# A two-helix minibinder against a cupin domain

A lone tryptophan sits in a loop beside a broad, largely hydrophobic stretch of β-strands in the cupin type-2 domain-containing protein of Caproiciproducens faecalis. A 77-residue minibinder lies across this site with two helices and the loop between them.

Target sequence: MEKIYKKMAQENWKDVVVNDRRVGVKIKNFEAEKANLRLQEIEYTGRDSKAHQHIHEQIVITIRGTMDMTIEDRVYHLEPGDFIAIPPDAMHYTRVTDPNGVNNLLIFIPKQDERY

Starting binder: SEEEIKELKKDIKLFQEALQIALQLIQNFKKNMKKGKVPENLPKSFKSPEEFLEFLKEFYEFLKEILQEAQEELKKM

Predicted complex (target, then binder):
Amino acid sequence: MEKIYKKMAQENWKDVVVNDRRVGVKIKNFEAEKANLRLQEIEYTGRDSKAHQHIHEQIVITIRGTMDMTIEDRVYHLEPGDFIAIPPDAMHYTRVTDPNGVNNLLIFIPKQDERY
Amino acid sequence: SEEEIKELKKDIKLFQEALQIALQLIQNFKKNMKKGKVPENLPKSFKSPEEFLEFLKEFYEFLKEILQEAQEELKKM
Repeated sequence: MEKIYKKMAQENWKDVVVNDRRVGVKIKNFEAEKANLRLQEIEYTGRDSKAHQHIHEQIVITIRGTMDMTIEDRVYHLEPGDFIAIPPDAMHYTRVTDPNGVNNLLIFIPKQDERY
Repeated sequence: SEEEIKELKKDIKLFQEALQIALQLIQNFKKNMKKGKVPENLPKSFKSPEEFLEFLKEFYEFLKEILQEAQEELKKM
């Protein structure tokens, strides 16, 4: 099927910027038919990320490294091979626990990120 | 270019690892369903464990296609 990687993998890895500052996060987006897919790399900073929420459910699959994910009032430890679903509109933030950083695969459902 | 090759190799490695993880998730999910276990982390977007399992299988095949195309692209470089 021709609507696959070549259409999706047009973008380079880019830094995430918050308030005009890089936050130690790099991403690469892949647009699929039913969901947006994102490769994510987070460096170790020793700090919590900024808490936020969004309407899309987000699945996080940890590929390499470790991190703590706080969703609402619960903390989850993620290691390679773990996954977690962040419900729609749930407040969440992360803290990398591996000095070498973490790599995640993110899936946003449903595919409505075209406007973001 | 050297930078493009480096980026593509990084992507390939990450997708290879993700593909192995997706397969393991599928097998673990199947095993738990046969034992009558309800997964704790069923995403809200899915009405049943069976629906999520089908999503994981489609996702696995999608990752496989991405990886195959990336590997073919690397051969052209």

Nothing here comes from an assay: the structures are computed, and a prediction of the interface decides each outcome. Binder helix 1 runs from that tryptophan, target W13, past I63 to F83. The binder's loop hydrogen-bonds to target E57, and helix 2 returns over target I107 and L37 toward Y5 and M8. Each design is compared with the baseline, the best design up to that point.

## Helix 1 and the connecting loop

The first design combines F15V and P43Y. Binder F15 rests on target F30 and L39, while P43 sits against target I59 and A85. Predicted affinity decreases sharply. V15 touches target M8 instead, Y43 finds no steady partner, and the backbone hydrogen bond from binder K44 to target E57 disappears. Lost packing or a disturbed loop could each be responsible.

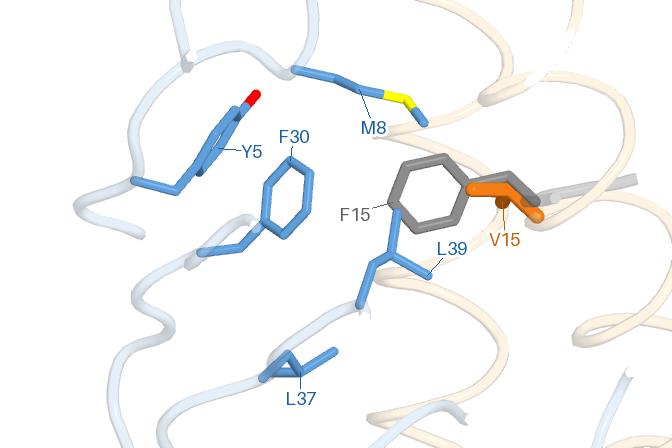
F15V near target M8, F30 and L39, with the old side chain in gray, the new one in orange and target residues in blue. These views use one predicted model apiece and draw its polar contacts as dashes; the text follows the consensus of the predictions, so the two can differ.

F15I revisits the phenylalanine on target F30 and L39, along with E65D, at a glutamate that grazes target I4. The prediction is essentially unchanged. I15 keeps L39, and D65 brushes target Y5. An aromatic ring at position 15 therefore seems dispensable.

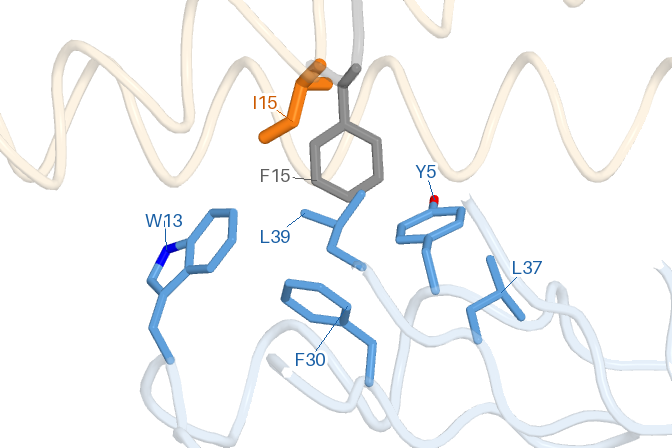
F15I with target F30, L37 and L39.

Next come L25R, at a leucine on target F83, and K44W, at a lysine that lies against target P87 and bonds to E57 through its backbone. Predicted affinity holds level. R25 still meets F83, plausibly through its aliphatic stem, and W44 reaches target P88. The E57 bond survives, as a main-chain interaction can when the side chain changes.

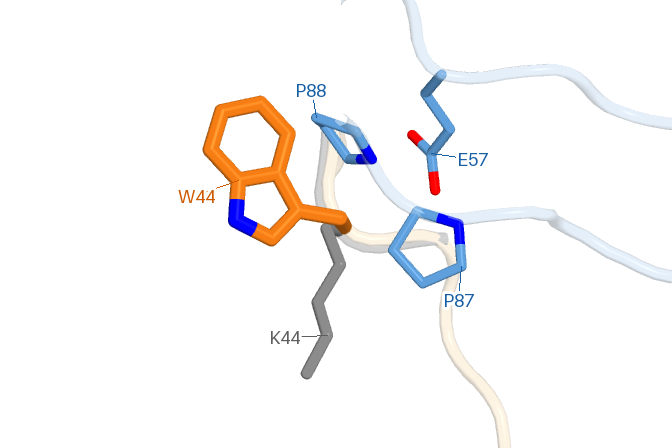
K44W beside target E57, P87 and P88.

Binder L14 nestles against target W13 and N103, and L25 against F83. With L14T and L25F, the design is a poorer predicted binder. F25 retains F83, but T14 only skims target L39, I63 and N103, and binder D11 loses its hydrogen bond to W13. Threonine may be too short and polar to support the tryptophan, though F25 could share the blame.

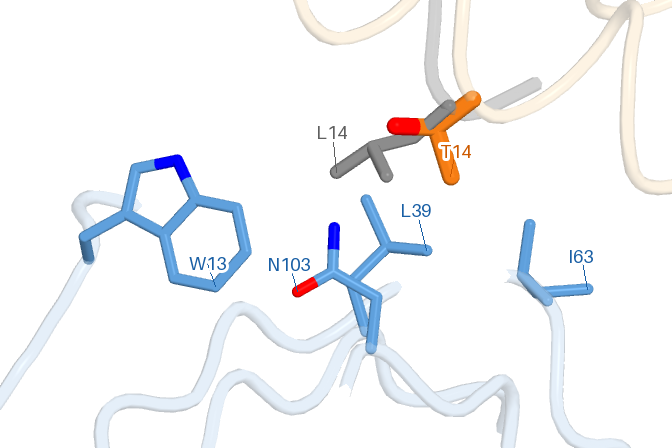
L14T among target W13, L39, I63 and N103.

L14G takes the same leucine away from target W13 and N103, while F52N replaces a helix 2 ring that touches target F83. This pair comes out far behind in the prediction. G14 makes only glancing contact with target L39 and I63, and N52 has no stable partner. Both replacements remove hydrophobic surface, and glycine may also weaken the helix.

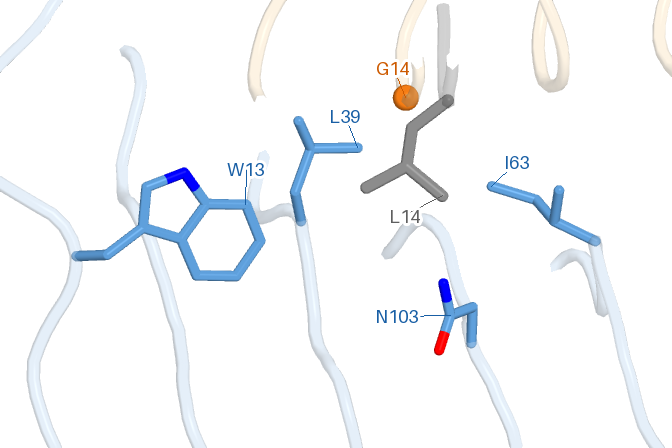
L14G with target W13, L39, I63 and N103.

## The two helices, from target F83 to the N-terminal segment

L25I alters the residue on target F83, and I66L the one on target Y5 and M8. Predicted affinity increases, and both replacements enter the baseline. I25 stays on F83, while L66 now meets target K7 and F30. Nearby, binder F62 picks up target Y5 and K7, and binder E69 forms a salt bridge with that lysine. Since both replacements only move a branch point, the gain probably reflects shape, although neither can be credited alone.

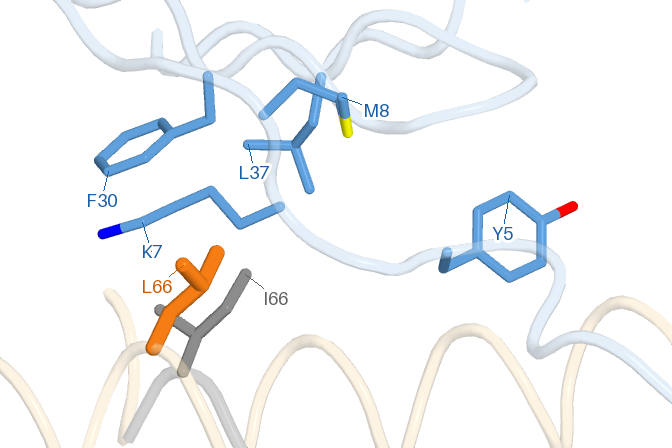
I66L among target Y5, K7, M8 and F30.

K10M and K13H remove positive charges from helix 1. Binder K10 touches target W13 and pairs with E41, whereas K13 sits near the like charge of target R64. The pair makes no appreciable difference to the prediction. Neither new residue holds a steady contact, so either these interactions matter little or losing an attraction offsets relieving a repulsion.

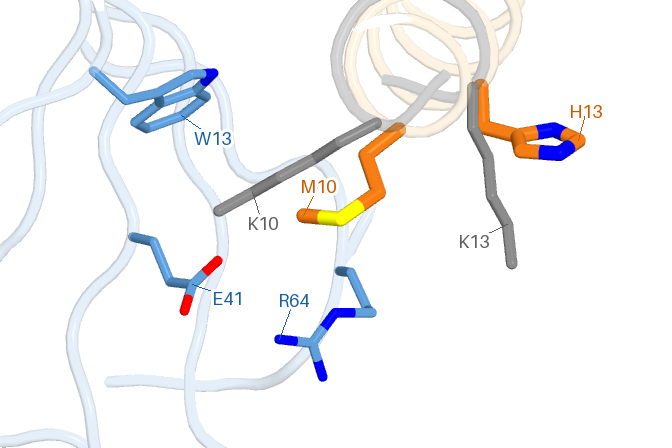
K10M and K13H near target W13, E41 and R64.

P43R replaces the proline on target I59 and A85, and F62L the ring among target Y5, K7, A32 and L37. Together they are expected to hurt severely. R43 has no lasting contact, L62 keeps only L37, and the binder shifts, losing the backbone bonds from K44 and S45 to target E57. As with tyrosine, giving up proline may release the loop, though the smaller residue at 62 may contribute.

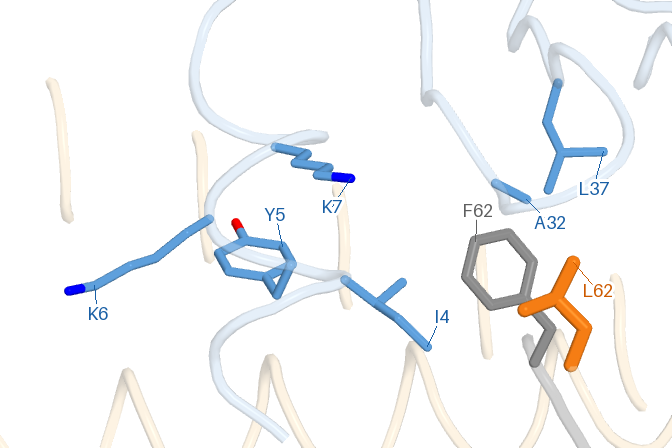
F62L with target Y5, K7, A32 and L37.

Binder E7 leans on target W13, and F15 on target F30 and L39. E7K with F15R leaves predicted affinity about where it was. The new lysine holds no steady contact, and R15 lies on F30 near the positive target K28. Binder D11 also loses its bond to W13. Added helix 1 contacts with target I63 and P80 may compensate, and position 15 again looks permissive.

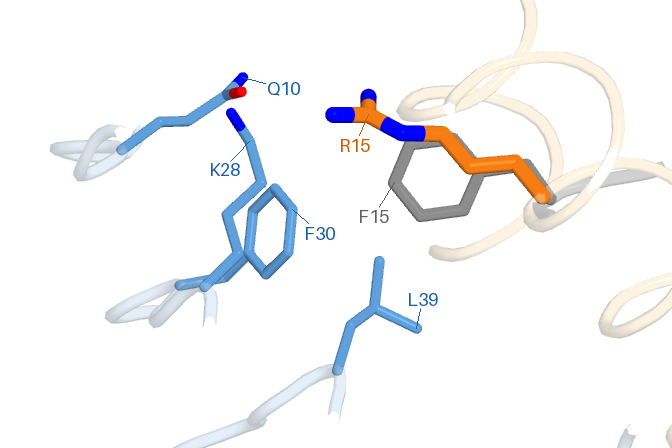
F15R beside target K28, F30 and L39.

P43K changes the proline on target I59 and A85, while L66I restores isoleucine in place of the leucine on target K7 and F30. The result is a much poorer predicted binder. K43 settles on nothing, I66 returns to target Y5, and the binder moves, again without the bond from K44 to target E57. Tyrosine, arginine and lysine at 43 all accompany this loss, suggesting that proline's constrained backbone organizes the loop, although each comes with a second replacement.

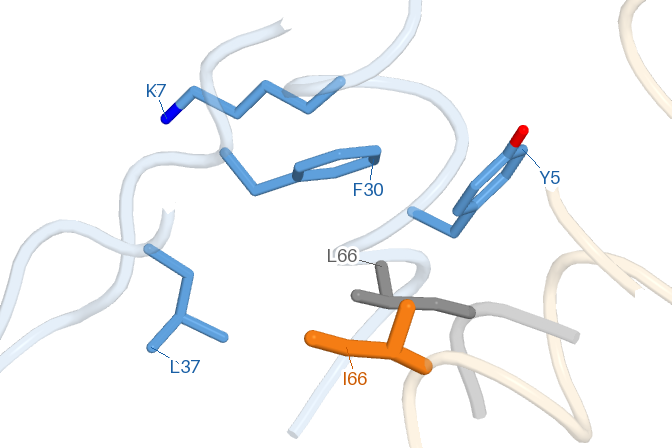
L66I near target Y5, K7 and F30.

A18Y enlarges an alanine in light contact with target I63 and L105, and E58D shortens a glutamate lying on target I4 and Y5. Predicted affinity falls steeply. Y18 reaches target L39 and I63, but D58 loses its partners, binder L63 leaves target L105, and the salt bridge from binder E69 to target K7 breaks. The tyrosine may crowd the space between helix and sheet, though the effect of D58 cannot be separated.

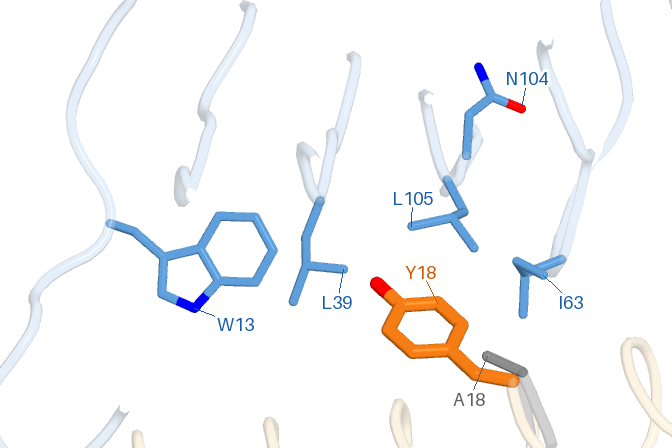
A18Y among target L39, I63 and L105.

F29I changes a binder residue with no steady target contact, and E65M removes a salt bridge to target K3. The design comes out even in the prediction. I29 also stays clear of the target, and M65 just brushes target M8. The bridge from binder E69 to target K7 goes too, so these peripheral ion pairs appear to add little.

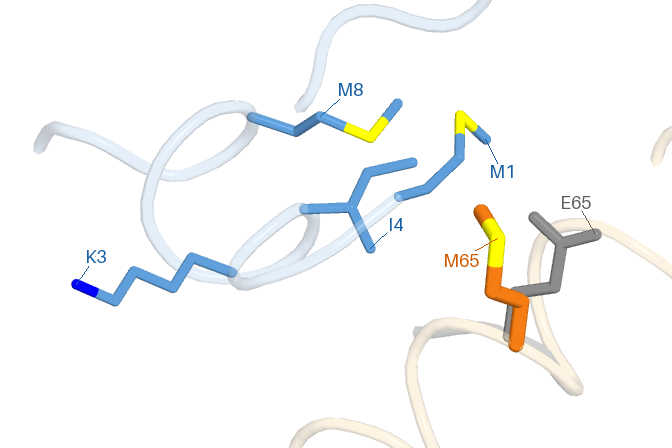
E65M near target K3, I4 and M8.

## The loop and helix 2

Binder N41 touches target F83 and hydrogen-bonds to its backbone, while F62 contacts target Y5, K7, A32 and L37. N41I with F62H comes out behind in the prediction. I41 still touches F83 but cannot make the side-chain hydrogen bond, H62 merely grazes target A32 and E33, and the binder shifts. A smaller, more polar ring probably suits the L37 patch less well, though the missing bond may also count.

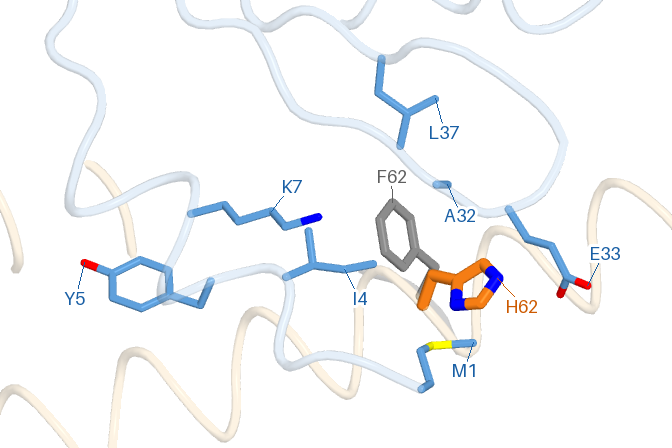
F62H with target Y5, A32, E33 and L37.

K44M replaces the lysine whose backbone bonds to target E57, and F59I the ring on target L37, L105 and I107. This is a better predicted binder, and both replacements join the baseline. M44 keeps the E57 bond and rests on target P87, while binder I59 retains L37 and I107. Binder A18, I21 and F62 gain target I63, P80 and F30, respectively. Less bulk at 59 may let the helices settle differently, and methionine suits a proline surface, but their shares are unresolved.

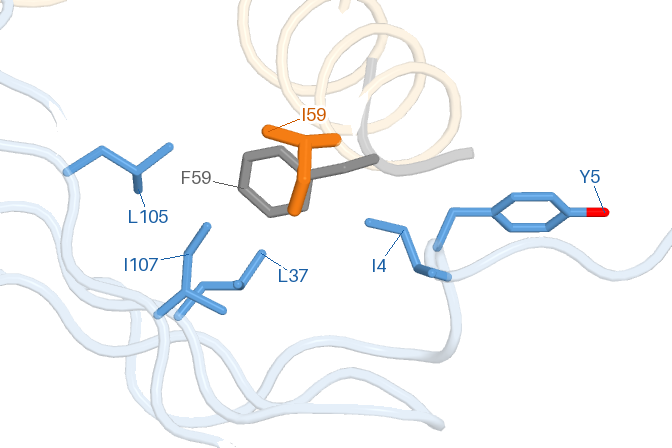
F59I against target L37, L105 and I107.

## Around target F83 and F30

Binder I25 now contacts target I61, G81 and F83, and S45 touches target I109 while bonding to E57 through both backbone and side chain. I25L with S45A has no clear effect on predicted affinity. L25 keeps I61 and F83, and A45 keeps I109 and the backbone bond. The serine hydroxyl seems optional, and the easy return to leucine hints that the earlier gain owes more to I66L.

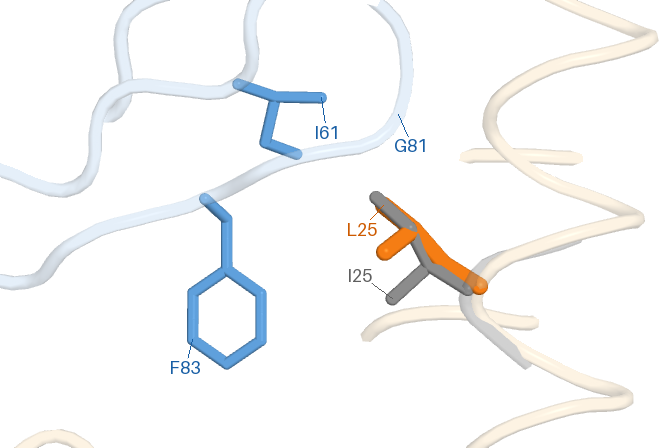
I25L with target I61, G81 and F83.

I25V trims the same isoleucine on target I61, G81 and F83, and E69F replaces a glutamate that skims target M8. Again the prediction hardly moves. V25 gives up I61, while F69 spreads over target Y5, M8 and A9. Either the effects cancel or extra packing at this edge is worth little.

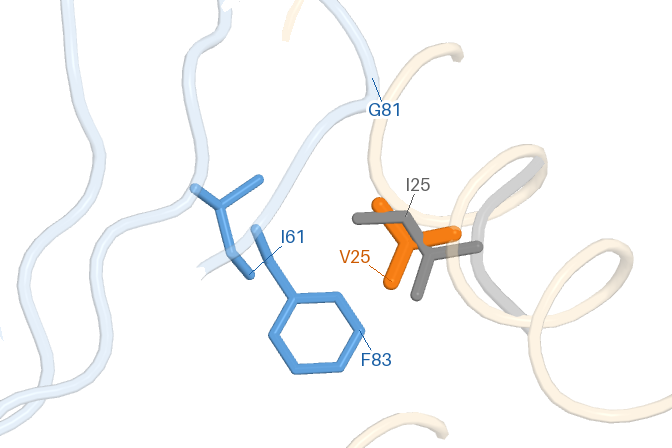
I25V beside target I61, G81 and F83.

F62W enlarges the ring on target F30 and L37, and L66V shrinks its neighbor on target M8 and F30. Predicted affinity stays much the same. W62 adds target Y5, M8 and L105, while V66 keeps only F30. The tryptophan may cover the surface that valine vacates, consistent with position 62 suiting a large hydrophobic ring.

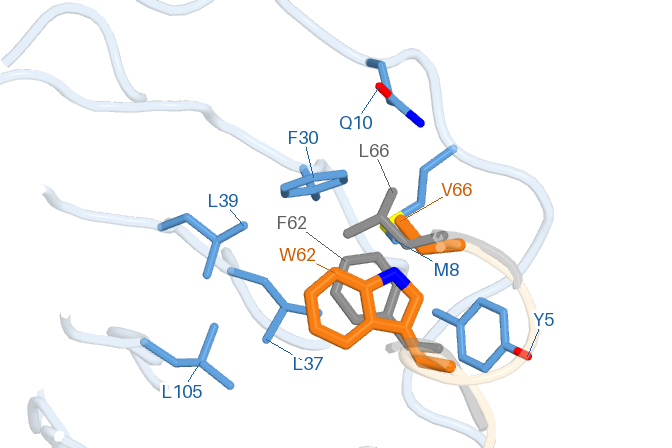
F62W and L66V among target Y5, M8, F30, L37 and L105.

F29I is tried on this baseline, where F29 touches target F83, together with K37E, at a loop lysine with no steady partner. The design is neither a better nor a poorer predicted binder. Neither new side chain engages the target, and binder N41 regains its bond to the F83 backbone. The ring at 29 appears expendable.

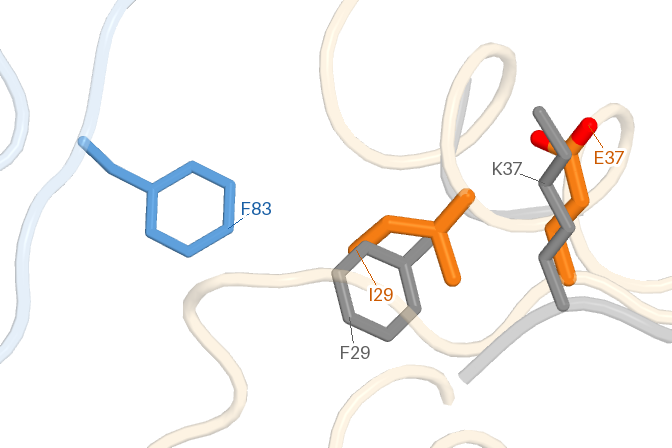
F29I and K37E, with target F83.

K13Y replaces a lysine at the fringe of target R64, and L66Y the leucine on target M8 and F30. Predicted affinity decreases. Y13 remains marginal, while Y66 keeps both partners and adds target Y5. Elsewhere, binder E17 loses its salt bridge to target R64, and I21 leaves target P80. Added bulk may unsettle the fit, but the contacts do not identify the cause.

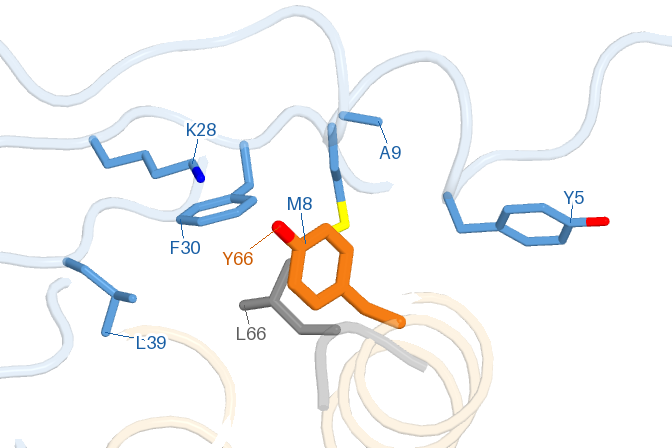
L66Y with target Y5, M8 and F30.

## What the site favors

The best design carries L25I, K44M, F59I and I66L. It is a better predicted binder than the starting design, and its interface is modelled with confidence.

Final binder: SEEEIKELKKDIKLFQEALQIALQIIQNFKKNMKKGKVPENLPMSFKSPEEFLEFLKEIYEFLKELLQEAQEELKKM

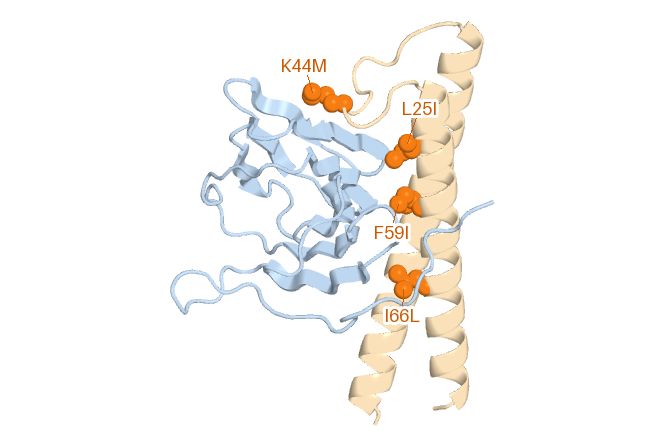
The final complex, with the target in pale blue, the binder in pale orange and side chains that differ from the start as orange spheres.

The predictions favor a close-fitting hydrophobic face on both helices, joined by a well-ordered loop, although the paired replacements make each position's preference an inference. On helix 1, they favor leucine at 14 against target W13 and N103, and small alanine at 18 beside target I63. Isoleucine, leucine or valine serves at 25 on target F83. Binder D11 and E17 provide salt bridges to target K28 and R64 in the best design.

In the loop, the strongest pattern supports proline at 43 on target I59 and A85, with the backbones of 44 and 45 bonded to target E57. Methionine at 44 fits against target P87. On helix 2, the favored arrangement is phenylalanine at 52 on target F83, isoleucine at 59 on target L37 and I107, a large hydrophobic ring at 62 over target F30 and L37, and leucine at 66 against target M8 and F30.

Binder positions 10, 15, 29 and 65 leave room for variation. The predictions argue against replacing P43, putting small or polar residues at 14, 52 or 62, and introducing tyrosine at 18 or 66. Extra contacts alone are no guarantee of higher predicted affinity.